Engineer: How does a binder grip a surface made largely of polar and charged side chains, which cost energy to take out of water? That is the problem at this site on the phage tail terminator protein from Rhodococcus.

The target sequence is: MITRTRIEDGLADFLKDVGAPIVIGKVTPTPDRVVFLNVYDEQYLRDPDRANPDVWIQLRGRAAGEDPAPANDLMDNIFRLLDNKSRYRIGDIRVARSIRVVTTSTEEDSGGRNERADSYKFHLNPS

The starting 65-residue minibinder is: KKHLTKKERRKYRRQYRKLDKEMDELHNILFELRDKGIKSLKIVNKVFDRGLEVADKMQEIAAKL

Predicted starting complex, target first:
């Protein structure tokens, strides 16, 4: 059974080597270098019998300093792992395809760090 | 399995449908922003933040049904 927790845990593990901690949940004041991971839409809640549900995931990455490049490099590393990828697994969940659907400019946040938010659609094949 | 009255179940289904419609509207807003080339972090995150709230509420209701 697909659950938010299985998706979150599987994706956090998949991204563990991108060069920053992956934190599931709401944005926190620390650390300065981090990626926040949130599931924000889950087709399997609407239609649990759907064979190939879509899931939408937000990733907010930030890094210290006035230079936006470290945050961009972090989020680009994630992009290279997730964008337009087919037939792979996050944990034990089979992903038919993943693709970035939204990206933002990299901008200073309220704490003086640079942040970019990217969102991805995951088309799952959970058998 | 917990028992819900027919009235309680109808109330939760109505709430869920309302949230589901709001989620669809939020997706439309995100895609409109993207199509117009609006990449503002603040604007896009505001929509994401509401989407996370809606998603959490939908999950809470689904657990009761």
């Amino acid at each position: 059974m697909i659950t938010r927790t299985r998706i979150e845990d599987g994706l956090a593990d998949f991204l563990k080597d991108v060069g920053a901690p992956i934190v599931i949940g709401k944005v926190t004041p620390t650390p300065d270098r981090v990626v926040f991971l949130n599931v924000y839409d889950e087709q399997y809640l609407r239609d649990p019998d759907r064979a190939n549900p879509d899931v939408w995931i937000q990733l907010r990455g930030r890094a210290a300093g006035e230079d936006p490049a470290p945050a961009n490099d972090l989020m680009d590393n994630i992009f290279r792992l997730l964008d337009n990828k087919s037939r792979y697994r996050i944990g034990d969940i089979r992903v038919a395809r993943s693709i970035r659907v939204v990206t933002t400019s990299t901008e200073e946040d309220s704490g003086g760090r640079n942040e970019r938010a990217d969102s991805y659609k995951f088309h799952l094949n959970p058998s | 399995k917990k028992h819900l009255t027919k009235k309680e179940r109808r109330k939760y289904r109505r709430q869920y449908r309302k949230l589901d419609k709001e989620m669809d509207e939020l997706h439309n807003i995100l895609f409109e922003l993207r199509d117009k080339g609006i990449k503002s972090l603040k604007i896009v995150n505001k929509v994401f933040d509401r989407g996370l709230e809606v998603a959490d509420k939908m999950q809470e209701i689904a657990a009761k049904l």

Analyst: It lays two helices and their connecting loop across the target's strands and neighbouring helices. Every structure and binding outcome here is computed, not measured.

Engineer: If we make A55Y in the binder's second helix, do we lose affinity?

Analyst: No, we are predicted to gain it. Ala55 touches target Tyr40 and makes a backbone hydrogen bond to target Arg4. Tyrosine spreads across the target's Arg4, Val39, Tyr40, Asp41 and Leu45 and hydrogen bonds to its Glu42. A ring with a polar tip seems to suit this mixed patch. This becomes the working design.

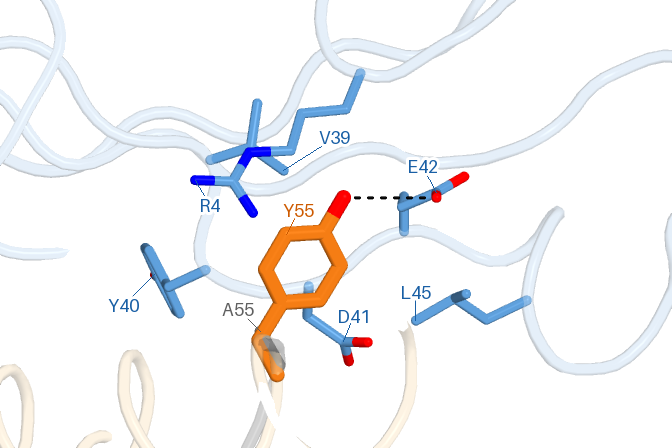
A55Y beside target Arg4, Tyr40 and Glu42, with the old side chain gray, the new one orange and target residues blue. Here and below, any dashes link polar atoms that lie close in one sampled model; some don't hold up in repeat predictions, and the text doesn't count them.

Engineer: Does N45Y, in the same helix, retain, exceed or fall short of the working design's binding?

Analyst: It retains it, by prediction. Like Asn45, tyrosine touches target Arg60 and hydrogen bonds to target Glu115. It also reaches target Ala117, but binder Arg34 and Phe48 lose contacts, perhaps cancelling the gain. Asparagine stays.

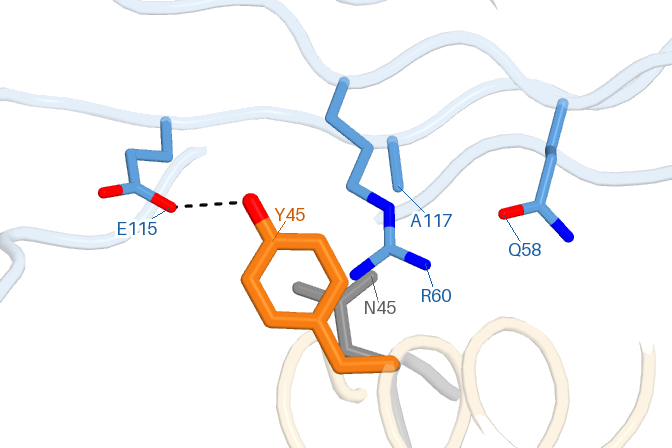
N45Y near target Arg60, Glu115 and Ala117.

Engineer: Is D24T/L41A/N45W deleterious to binding?

Analyst: Yes, severely so in the model. Binder position 24 loses its faint contact with target Arg46. Ala41 gives up leucine's contacts with target Thr104, Glu115 and Arg116, which binder Trp45 now touches. The tryptophan may be a poor stand-in, but the substitutions share the blame.

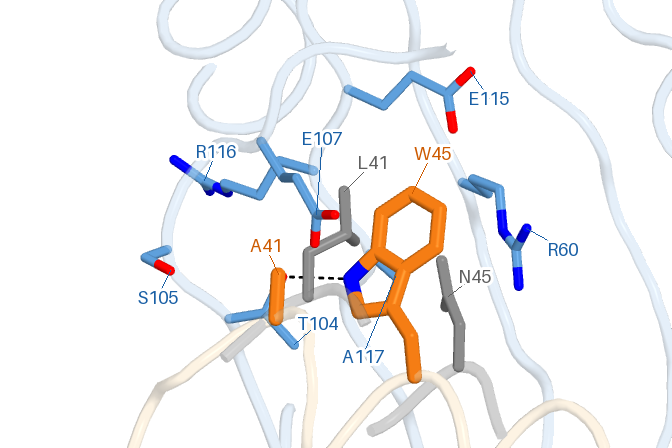
L41A and N45W near target Thr104, Glu115 and Arg116.

Engineer: Is Y16F/Y55P/K57E likely to hurt the interaction?

Analyst: Yes, it is expected to hurt badly. Of the tyrosine's broad patch, binder Pro55 keeps only target Tyr40, and proline tends to disrupt helices, making it the natural suspect. Binder Phe16 trades a hydrogen bond for contact with target Arg46, while position 57 stays off the interface.

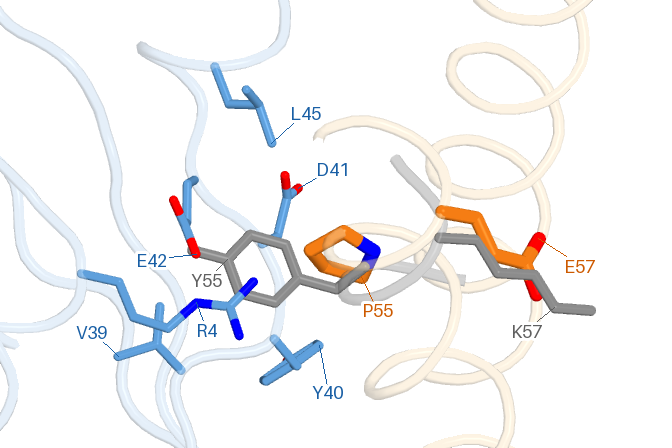
Y55P and K57E, with target Arg4, Tyr40 and Glu42.

Engineer: Does Y16F alone improve binding?

Analyst: Yes, the prediction improves. In the binder's first helix, Tyr16 hydrogen bonds to the backbone of target Leu45, whereas phenylalanine rests against the target's Leu45 and Arg46. Nonpolar contact is apparently worth more here than that bond. Y16F joins the working design.

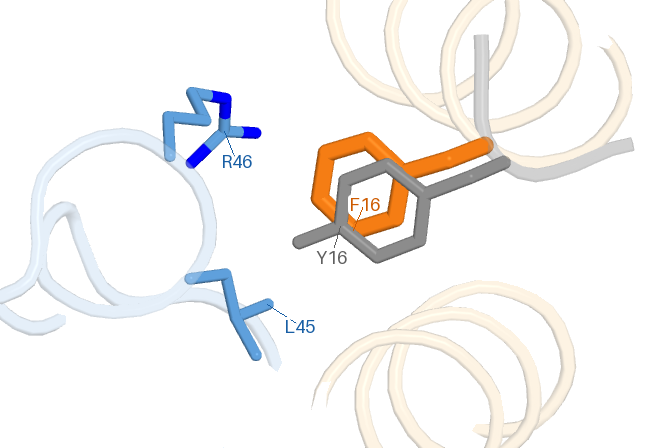
Y16F beside target Leu45 and Arg46.

Engineer: What does K39N/V44I/Y55L do to the interaction?

Analyst: It is predicted to loosen it. Asn39, in the binder's loop, preserves the backbone pairing with target Ser105, and binder Ile44 adds contact with target Val102. Binder Leu55 covers much of the tyrosine's patch but loses target Glu42 and its hydrogen bond. That is a plausible cause, though not an isolated one.

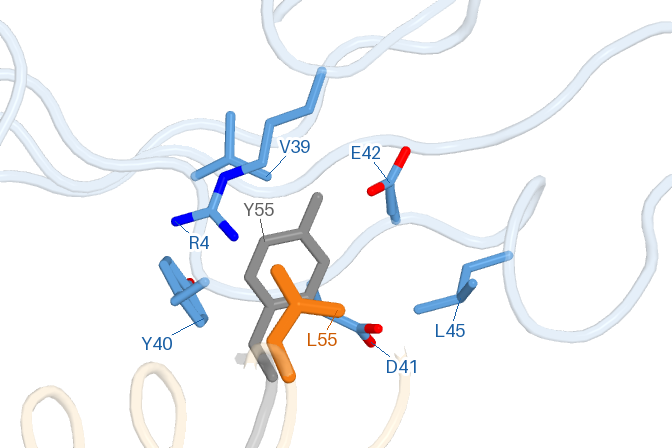
Y55L near target Tyr40, Glu42 and Leu45.

Engineer: If we make L30D, do we lose affinity?

Analyst: No, predicted affinity is kept. Leucine and aspartate both touch target Val102 from the first helix, while binder Asn45 and Phe48 shift their contacts. Tolerance of a charge suggests this position is partly exposed to water. Without a gain, leucine stays.

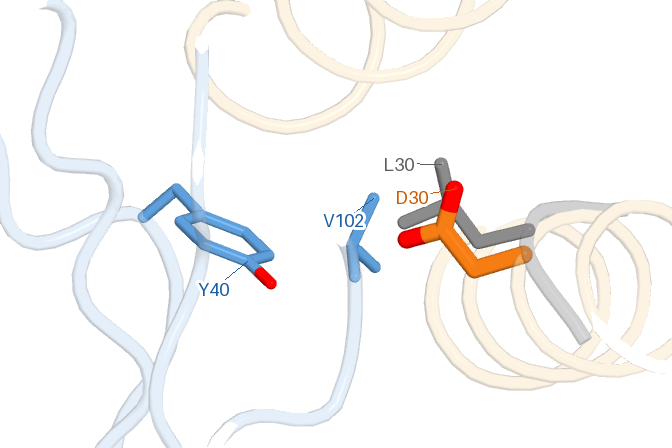
L30D with target Tyr40 and Val102.

Engineer: How does N45G compare with the working design?

Analyst: It matches its modelled binding. Glycine gives up binder Asn45's hydrogen bond to target Glu115 and only grazes target Arg60. Since tyrosine is also neutral, this side chain probably contributes little, and we leave it unchanged.

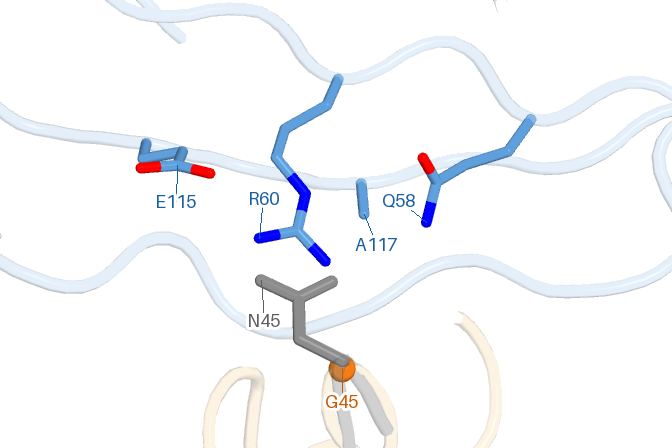
N45G near target Arg60 and Glu115.

Engineer: Is H27F/L41I/Y55L deleterious?

Analyst: Yes, the predicted loss is large. Binder Phe27 touches the target's Tyr40, Asp41 and Trp56 but cannot supply histidine's hydrogen bond to that aspartate. Binder Ile41 keeps leucine's contacts and adds target Ala117, while binder Leu55 now reaches only target Tyr40. The losses at 27 and 55 could both matter.

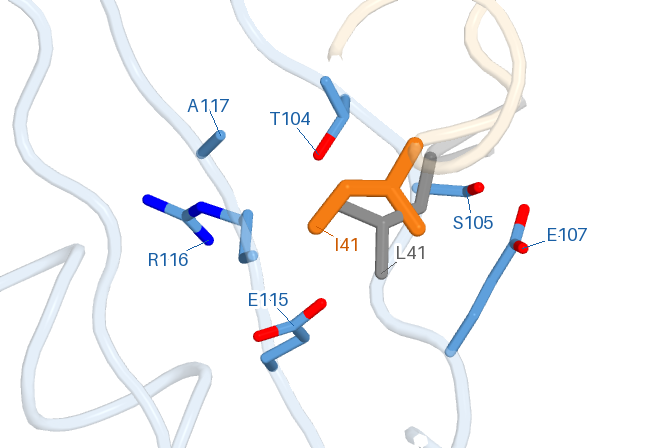
L41I near target Thr104, Glu107 and Ala117.

Engineer: Is K39R/L41N/L52A likely to hurt?

Analyst: Yes, it likely does. Binder Arg39 keeps the backbone pairing with target Ser105. Binder Asn41 replaces leucine's nonpolar contacts with target Thr104 and Glu115 by hydrogen bonds, and binder Ala52 loses target Asn38 and scarcely reaches Tyr40. The new bonds may not repay the lost packing, though the substitutions can't be separated.

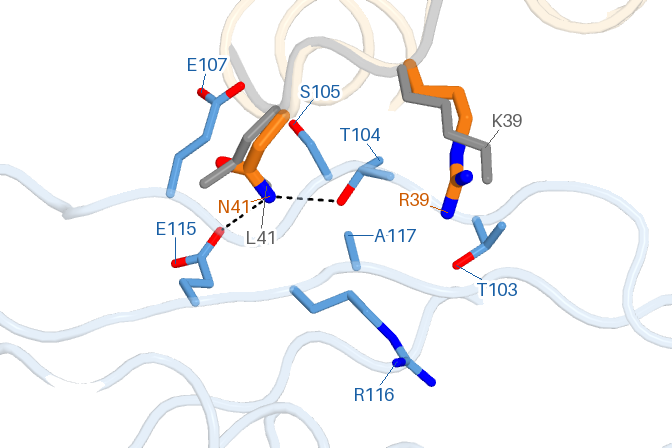
L41N and K39R near target Thr104, Ser105 and Glu115.

Engineer: Does A62R, near the binder's C-terminus, improve binding?

Analyst: No, computed binding gets worse. Alanine only brushes target Leu45. Arginine lies against the target's Leu45 and Pro48, but binder Met58 loses its hold on that leucine. A charged group may be a poor exchange for methionine on this nonpolar spot.

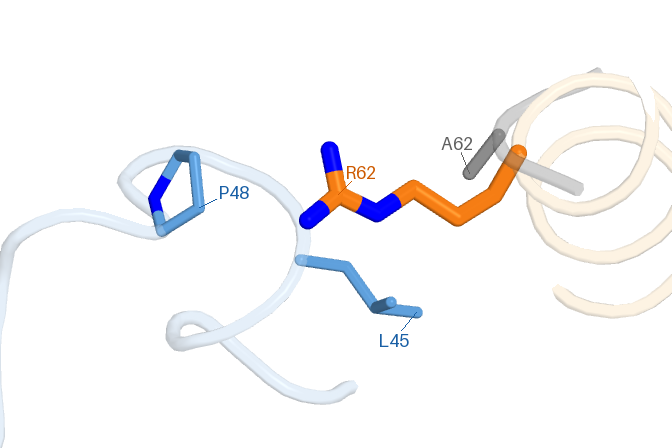
A62R beside target Leu45 and Pro48.

Engineer: What does H27W/S40N/N45H do to the interaction?

Analyst: It is predicted to loosen it drastically, and the binder can't be placed reliably, so there are no new contacts to interpret. Beforehand, binder His27 and Asn45 hydrogen bond to target Asp41 and Glu115 respectively, and binder Ser40 is marginal. Tryptophan might crowd the histidine's site, but that is conjecture.

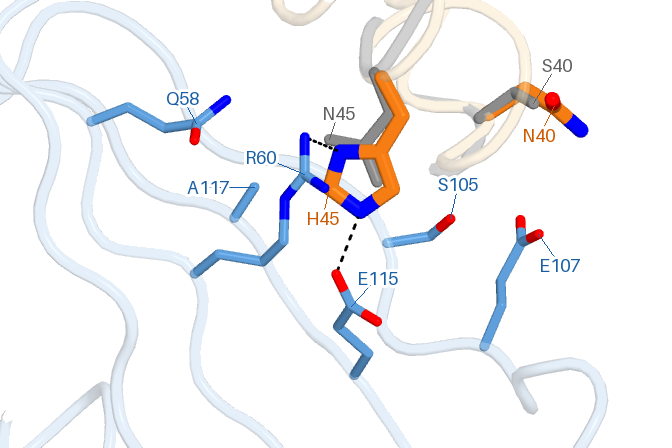
N45H and S40N, with target Ser105, Glu107 and Glu115.

Engineer: If we make L52V, do we lose affinity?

Analyst: No, it holds in the model. Binder Leu52 touches target Asn38 and Tyr40, and the shorter valine keeps only Tyr40, suggesting that the asparagine contact is dispensable. The working design keeps leucine.

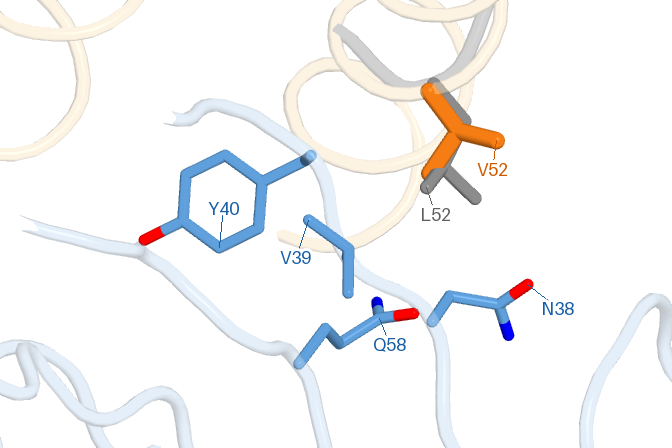
L52V near target Asn38 and Tyr40.

Engineer: Does L41W retain, exceed or fall short of the working design's binding?

Analyst: It falls short, by prediction. At the start of the second helix, tryptophan touches the target's Thr104, Glu107, Glu115 and Arg116, as leucine does, and adds a backbone hydrogen bond to Ser105. However, binder Asn45 loses its bond to target Glu115. The double ring may fit awkwardly, but the contacts don't clearly explain the drop.

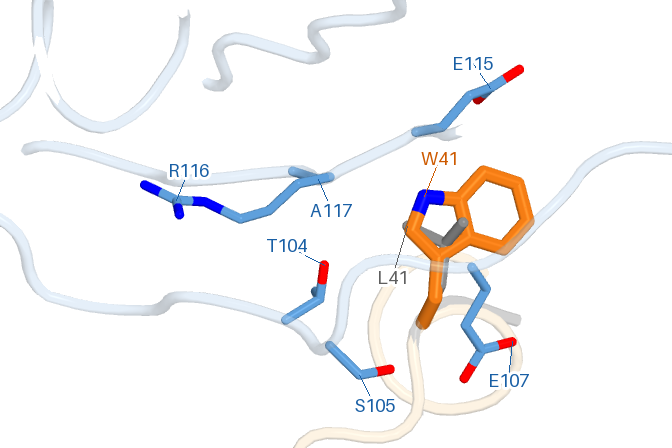
L41W near target Thr104, Glu107, Glu115 and Arg116.

Engineer: Is F48H deleterious?

Analyst: No, it is predicted to be neutral. Binder Phe48 lies over the target's Tyr40, Gln58, Val102, Ala117 and Ser119. Histidine keeps Tyr40 and Gln58 and hydrogen bonds to the latter, while binder Leu41 and Val44 pick up Ala117 and Val102. That may compensate, but with no gain, phenylalanine stays.

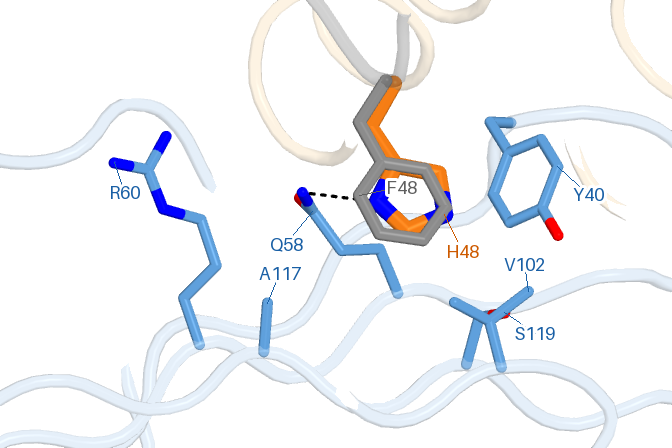
F48H near target Tyr40, Gln58 and Val102.

Engineer: Is K39D likely to hurt the interaction?

Analyst: No, it probably stays the same. Like lysine, aspartate touches target Thr104 and Ser105 and pairs with the serine's backbone. Indifference to charge reversal suggests that the binder's loop works through its main chain here. We keep lysine.

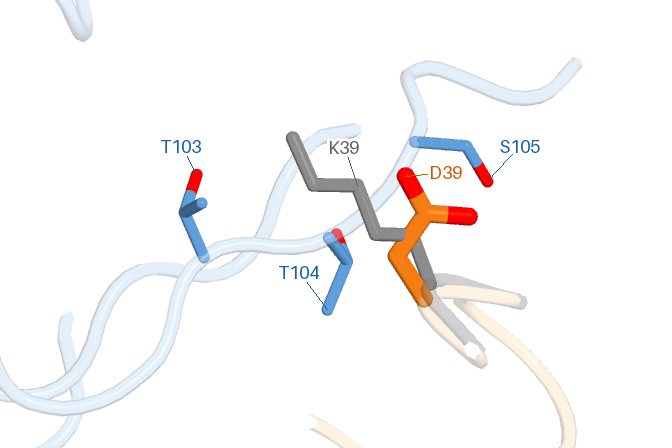
K39D beside target Thr104 and Ser105.

Engineer: Does L41F/G51A/Q59R improve binding?

Analyst: Yes, in the prediction, and all three substitutions enter the working design. Binder Phe41 keeps leucine's contacts and extends to target Arg60 and Ala117. Binder Ala51 meets target Tyr40, which glycine hardly reaches, and should favor the helix. Binder Arg59 still touches target Leu45 but replaces glutamine's hydrogen bond to target Arg4 with a close approach of like charges. Binder Asp49 also loses its salt bridge to target Arg60. Better packing may outweigh these costs, though no single substitution can be credited.

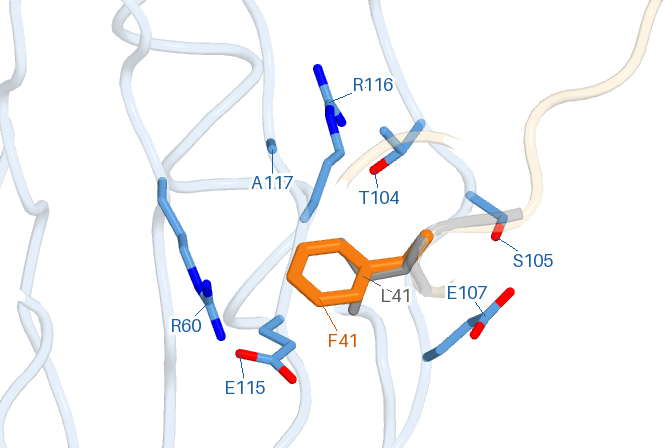
L41F near target Arg60, Glu115, Arg116 and Ala117.

Engineer: What does A51D do to the interaction?

Analyst: It loosens it in the model, so alanine stays. Aspartate still touches target Tyr40, but probably pays to shed water against the ring. Binder His27 and Phe48 also lose contact with target Trp56 and Ala117, respectively.

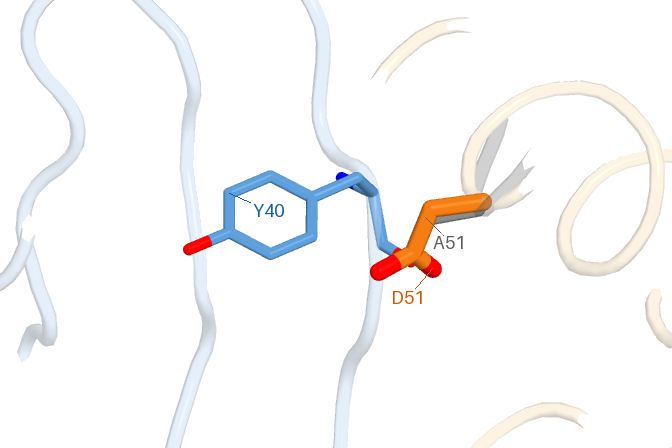
A51D beside target Tyr40.

Engineer: Which design is best overall?

Analyst: The one carrying Y16F/L41F/G51A/A55Y/Q59R, which is predicted to bind far better than the start, with a confidently modelled interface.

Its sequence is: KKHLTKKERRKYRRQFRKLDKEMDELHNILFELRDKGIKSFKIVNKVFDRALEVYDKMREIAAKL

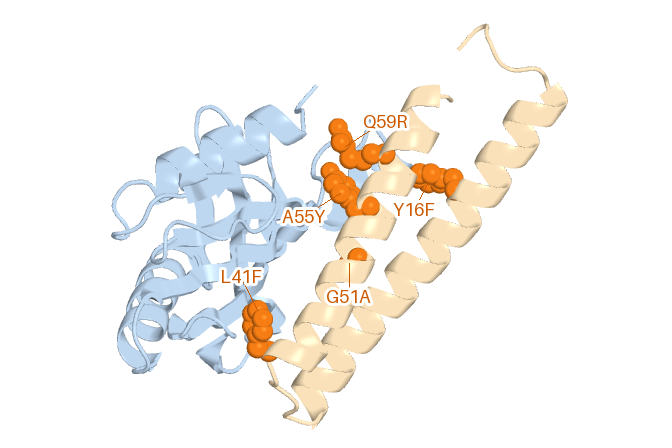
The final complex, with the target pale blue, the binder pale orange and side chains that differ from the start as orange spheres.

Engineer: What does this target want from a binder?

Analyst: The predictions most clearly favor tyrosine at binder position 55, covering the patch around target Tyr40 and bonding to Glu42, and phenylalanine at binder 16, against target Leu45 and Arg46. Phenylalanine at binder 41 and alanine at 51 are favored too, though only as a group with Arg59.

The modelled interface also rests on binder Asp20's salt bridge with target Arg46, binder His27's hydrogen bond to target Asp41, a ring at binder 48 over the target's strands, and backbone pairing between the binder's loop and target Ser105. Binder positions 30, 39, 45 and 52 tolerate the single substitutions examined.

The predictions disfavor tryptophan at binder 41, aspartate at 51 and arginine at 62. Every design that replaces binder His27 or Tyr55 also fares worse, although always alongside other substitutions. Overall, they favor rings of well-matched size laid across this polar surface, with a polar group where the target offers it a partner.